# Design review: a minibinder for a MarR family regulator

The target was a MarR family DNA-binding transcriptional regulator from Bacillota.

Target sequence: MSKMISEKQEAINQVCEFIDDIYYQYASSFGITDTELSILYALSEHDGEYLQSDICREWSYSLQTIHTTIKNMEKRGLIELICKAGNKKNKYIHLTAAGKKLVDSIMIPLITAEEEALGMLSAEEQDILLPILQKYANALKESIGKIERNPL

Starting binder: SRRRREVRRLFRRAFRFYFRLFRLIRVIMRAQGISPSSPEYRAFRREMRELRQAIWEAKEALLRRLS

The predicted pose of the binder on its target:
């Protein structure tokens, strides 16, 4: 395995792991898991309304963990599951008042720090960063997608 | 088996990379004033979901071959 990975790819992986550890340590300082931080991040993006099936689909890698985390957050009074039009299959995740307070206390300082860090880059670096990242994400989608299209 | 555990470990790293990439792009789009309700942001989210699904399906296909 390690001999298949180029020096450039290994360096990218190490930077990504360094960044991931920064977020992990941040979440740990609030006594929450990385999975919980990811869910709070998603909820903050949608103003506290997020379809449960979308979270499960987007995080299908760890369905059991996501299900357990959502139930734990519900038990803690941070979220509630709401059916619309009587559809029990497509529940929405809503932040309670307590959940909103927690999300704001965690996410506002984090978002502020993320924007400050971006501002430390030069204007040229900021201009090229998004196109490069989007290009790489699309290349990964194509390359990995070839793997999944091989029938077994 | 040991190979199945290794595959799961490798794909766990792939999913962590996916989440880091998603977070970085999201931060930059927000800083550029791209609203979460915008077509550009919706397209970004759709593409990221497709990437995640591709990673998941590749993992499951490989695990089935090792079973």
């Amino acid at each position: 395995m390690s001999k298949m990975i180029s020096e450039k790819q290994e360096a990218i992986n190490q930077v990504c792991e360094f960044i991931d550890d920064i977020y992990y340590q941040y979440a740990s300082s609030f006594g929450i898991t990385d999975t919980e931080l990811s869910i709070l991040y998603a909820l903050s993006e949608h103003d506290g309304e997020y379809l449960q099936s979308d979270i499960c689909r987007e995080w299908s890698y760890s369905l059991q963990t996501i299900h357990t985390t959502i139930k734990n957050m519900e038990k803690r009074g941070l979220i509630e599951l709401i059916c619309k039009a009587g559809n029990k299959k497509n529940k929405y995740i809503h932040l309670t008042a307590a959940g909103k307070k927690l999300v704001d206390s965690i996410m506002i300082p984090l978002i502020t720090a993320e924007e400050e860090a971006l501002g430390m880059l030069s204007a040229e670096e900021q201009d090229i960063l998004l196109p490069i990242l989007q290009k790489y994400a699309n290349a990964l989608k194509e390359s990995i997608g070839k793997i999944e299209r091989n029938p077994l | 088996s040991r190979r199945r555990r290794e595959v799961r470990r490798l794909f766990r790293r792939a999913f962590r990379f996916y989440f880091r990439l998603f977070r970085l792009i999201r931060v930059i789009m927000r800083a550029q004033g791209i609203s979460p309700s915008s077509p550009e942001y919706r397209a970004f989210r759709r593409e990221m979901r497709e990437l995640r699904q591709a990673i998941w399906e590749a993992k499951e296909a490989l695990l089935r071959r090792l079973s």

All structures and the effect of every change were predicted by computer, not measured.

## Round 1: F19R, V27I and R52G

In the starting binder, F19 lay against target W59, V27 against target E114, and R52 against target E58 and the R57 backbone. After these changes, the predicted affinity was higher, and all three were kept.

R19 met target W59 and Y61 and hydrogen-bonded to the backbone of target W59 and S60. I27 stayed on target E114, while G52 only grazed the target. The new hydrogen bonds may have helped, but this round could not separate the changes.

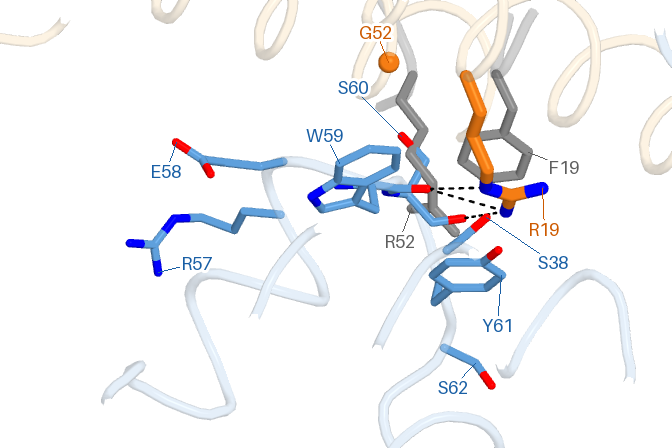
F19R and R52G near target R57 to Y61, with old side chains gray, new ones orange and target residues blue. Each close-up shows one of several predicted models, with close polar atoms joined by dashes; the text follows the consensus of the predictions, so the two can differ.

## Round 2: F15E and W56F

Binder F15 and W56 both rested on target S60. The pair of changes was predicted to be neutral for binding and was set aside. E15 only brushed that serine and F56 had no lasting contact, suggesting that neither original contact mattered much.

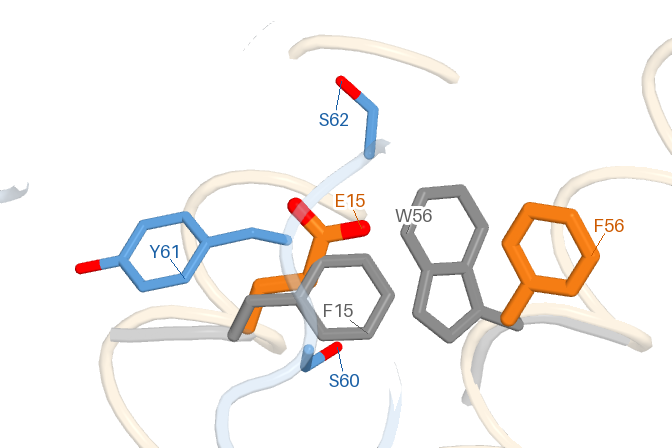
F15E and W56F beside target S60, Y61 and S62.

## Round 3: R19W

Binder R19 held the target's W59 to Y61 loop through packing and backbone hydrogen bonds. With R19W, the binder was expected to bind less tightly, so arginine stayed.

W19 lay against target S38 and W59 but made neither hydrogen bond. Aromatic bulk was apparently a poor substitute for a flexible, charged side chain with several hydrogen bond donors.

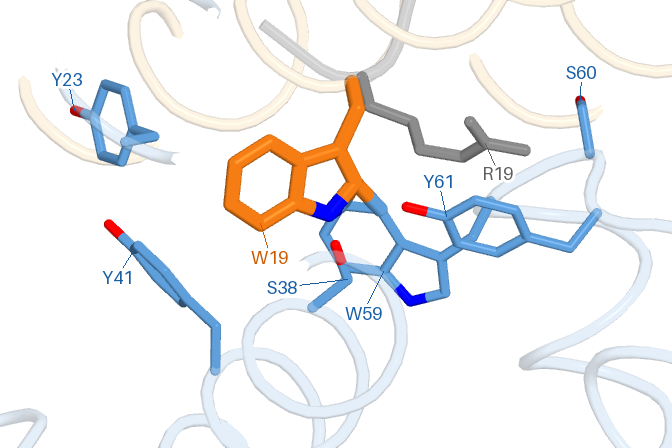
R19W with target S38, W59, S60 and Y61.

## Round 4: R13L

Binder R13 formed a salt bridge with target E17. The computed consequence of R13L was preserved binding, and the change was not kept. Leucine found no steady partner, so the bridge seemed dispensable, perhaps because water competes well for such charges.

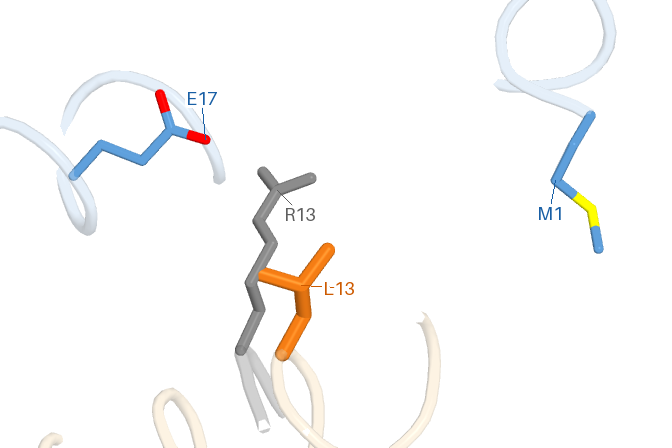
R13L near target E17.

## Round 5: M29Y

Binder M29 touched target L130. According to the prediction, M29Y made the binder no better or worse at holding the target, and methionine stayed. Tyrosine retained the contact and added a hydrogen bond to target Q134, with no evident net benefit.

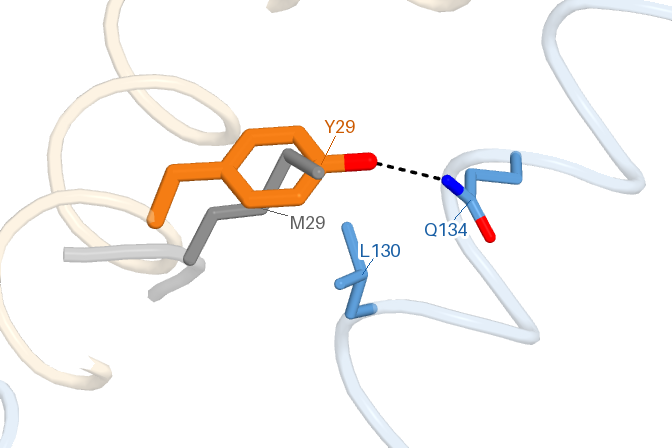
M29Y with target L130 and Q134.

## Round 6: R20V and I27V

Binder R20 formed salt bridges with target D20 and D34 and leaned on target Y23, while I27 touched target E114. The variant carrying R20V and I27V showed a large gain in predicted affinity and became the best design so far.

V20 nestled against target C16, I19 and D20, and the restored V27 reached target L118 as well as E114. Binder R16 also gained contacts with target C16 and E17. A compact nonpolar residue at position 20 plausibly suited this helix face better than a long charged one, although neither change was tested alone.

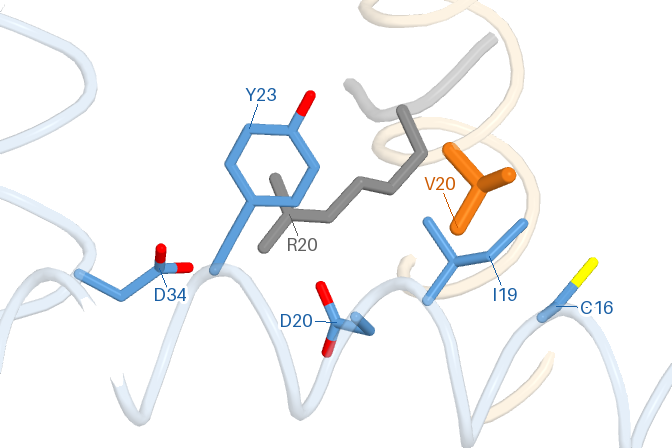
R20V among target C16, I19, D20, Y23 and D34.

## Round 7: F15E

Binder F15 still rested on target S60. After F15E alone, the modelled affinity was about the same, and the change was dropped. Glutamate made no stable contact, again suggesting that the ring contributed little.

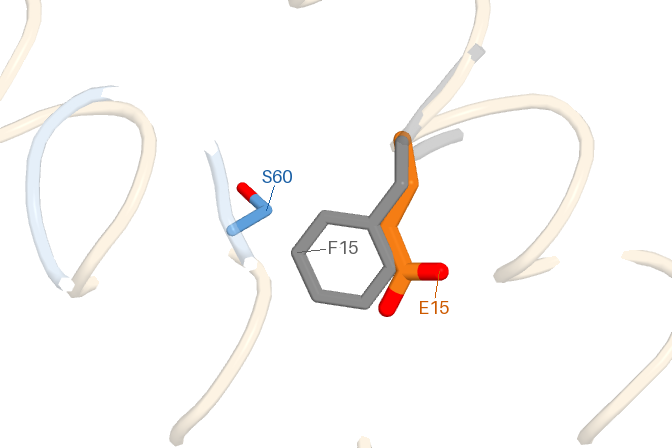
F15E beside target S60.

## Round 8: Y18E, R19F and V20R

Binder Y18 touched target S60, and V20 sat against target C16, I19 and D20. R19 by now paired with target D20 and D34 while touching Y61. Together, the changes were predicted to hurt binding severely, and they were discarded.

E18 hydrogen-bonded to target S60, F19 lay on target S38 and W59, and R20 took over the two aspartates. Binder R16 lost its hold on target C16 and E17. The blame could not be divided, but the loss agreed with rounds 3 and 6 in pointing to arginine at 19 and valine at 20.

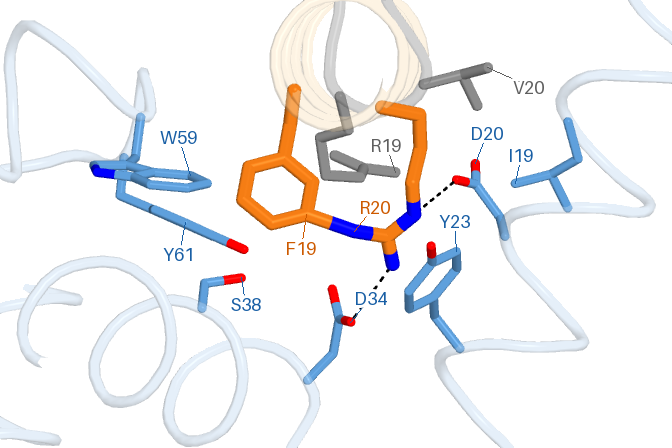
V20R and R19F with target I19, D20, D34, S38 and W59.

## Round 9: F22T

Binder F22 only skimmed target E58. With F22T, the binder was expected to bind about as tightly, and phenylalanine was retained. Threonine made no lasting contact, but there was probably little to lose.

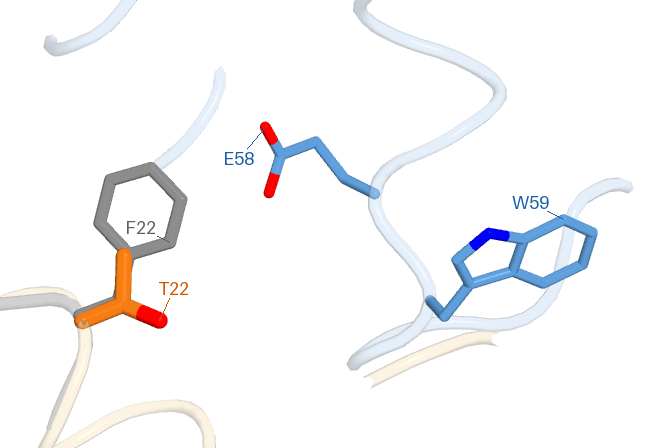
F22T near target E58 and W59.

## Round 10: R45L

Binder R45 formed salt bridges with target E45 and E58 and a hydrogen bond with target Y50. The predicted consequence of R45L was essentially unchanged binding, so it was not adopted. Leucine simply rested on target E58, implying that the polar network added little net stability.

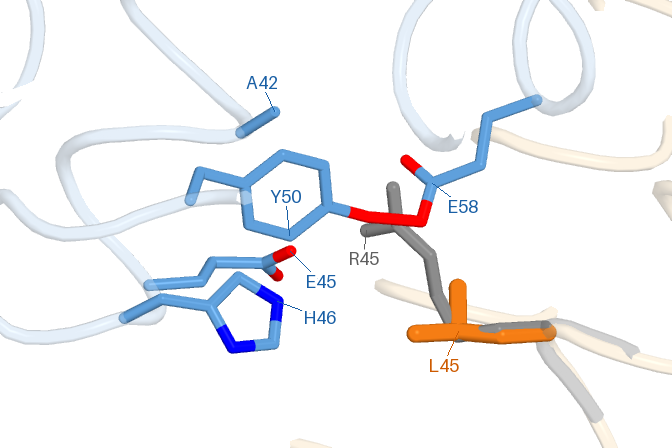
R45L with target E45, Y50 and E58.

## Round 11: I28L

Binder I28 sat among target L118, L129 and L130. According to the prediction, I28L made the binder better at holding the target, and it was carried forward.

L28 touched the same leucines, while binder I25 gained a contact with target Q134. Moving the branch farther from the backbone may have improved the fit or steadied the helix, but the contacts alone did not explain the gain.

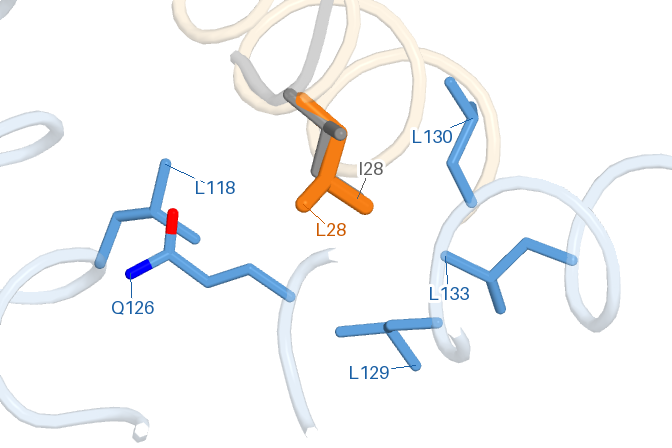
I28L among target L118, L129 and L130.

## Round 12: F17I

Binder F17 contacted target I12, C16, Y136 and L140. The F17I variant gained predicted affinity and became the best design so far.

Of those partners, I17 kept only C16, but binder R16 now also reached that cysteine, and binder L21 reached target Y136. The smaller side chain may have let its neighbors settle closer.

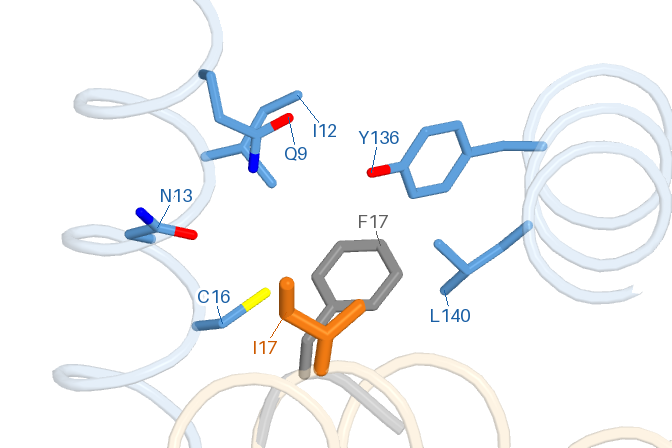
F17I with target I12, C16, Y136 and L140.

## Round 13: F15E, Y18Q and Q53E

Binder F15 touched target S60, and Q53 had no steady partner. Binder Y18 lay on target E58 and W59, hydrogen-bonding to the E58 backbone. After the three changes, the computed affinity was about the same, and none was kept.

E15 stayed on target S60, E53 met target R57, and Q18 hydrogen-bonded to target S60 and the R57 and E58 backbone. These bonds may merely have offset the lost aromatic packing.

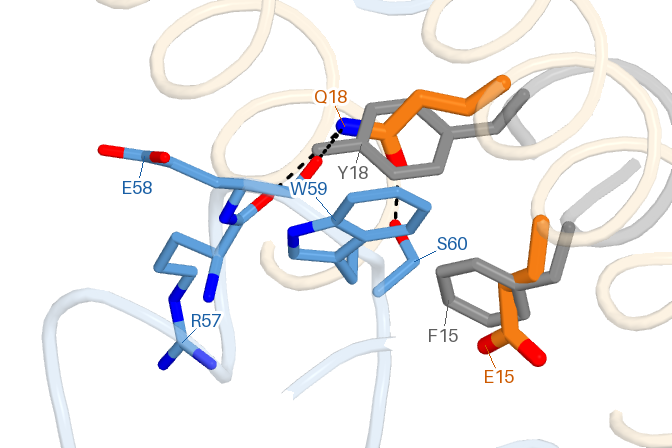
Y18Q and F15E beside target R57 to S60.

## Round 14: Y18H

Binder Y18 lay against target E58 and W59, as before. The Y18H change was neutral for predicted binding and was left out. Histidine kept the backbone hydrogen bond to target E58 and added one to target S60, so a smaller polar ring seemed an adequate substitute.

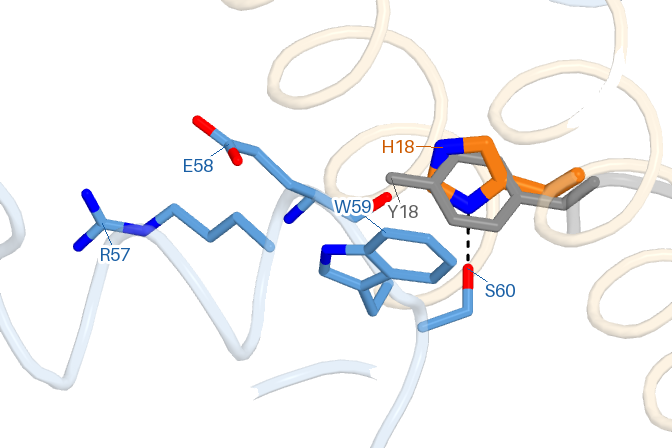
Y18H beside target E58, W59 and S60.

## Round 15: Y18Q

Y18Q alone removed the binder's ring from target E58 and W59. With it, the binder was expected to bind about as tightly, and tyrosine stayed. Glutamine hydrogen-bonded to the target R57 backbone, further suggesting that this position accepted several polar arrangements.

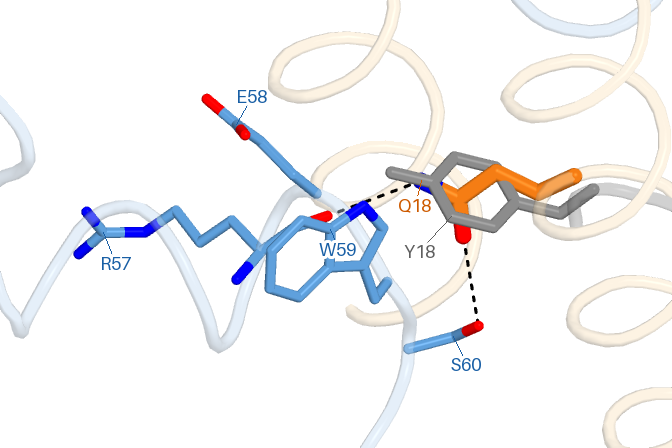
Y18Q beside target R57, E58 and W59.

## Round 16: R49M

Binder R49 lay along target R57 and E58, forming a salt bridge with the latter. The modelled consequence of R49M was preserved binding, and it was not taken forward. Methionine touched only target R57, so this bridge also appeared expendable.

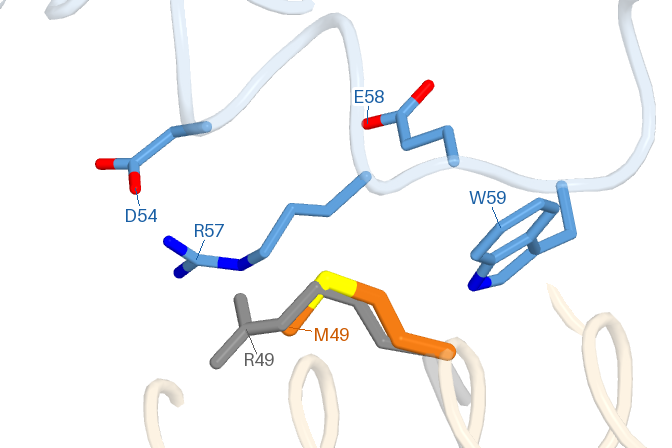
R49M near target R57 and E58.

## The final design

The best design overall came from round 12. It differed from the start by F17I, F19R, R20V, I28L and R52G, had a confidently modelled interface, and was predicted to bind far better.

Final binder: SRRRREVRRLFRRAFRIYRVLFRLIRVLMRAQGISPSSPEYRAFRREMRELGQAIWEAKEALLRRLS

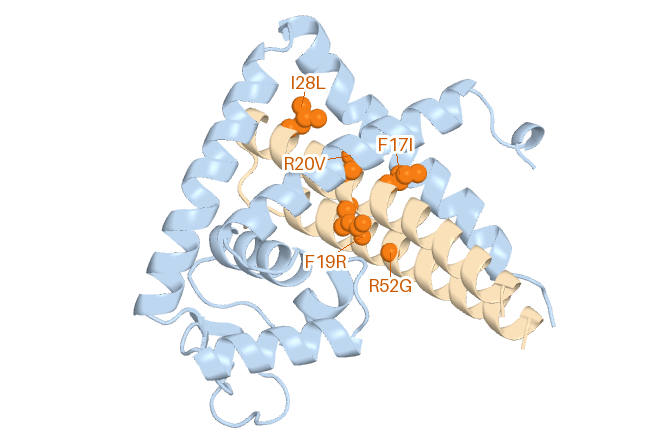
The whole final complex, with the target pale blue, the binder pale orange and side chains that differ from the start as orange spheres.

## What this target wants from a binder

The predictions favored a well-fitted aliphatic face on the binder's first helix: isoleucine at 17 and valine at 20 against target C16, and leucine at 28 among target L118, L129 and L130. The gains at 17 and 28 came from single changes, whereas the support for V20 came from combined ones. Binder L21, L24 and I25 completed this face around target L133, and L51 and I55 on the second helix covered target L140 and I144, though none of these five was varied.

At binder position 19, the predictions favored arginine, within reach of target D20, D34 and the W59 loop. They argued against an aromatic residue there and, less directly, against arginine at 20. Binder position 18 accepted tyrosine, histidine or glutamine, and the changes tried at 13, 15, 22, 29, 45 and 49 made little difference. Away from position 19, the predictions generally rewarded nonpolar fit more than additional salt bridges or hydrogen bonds.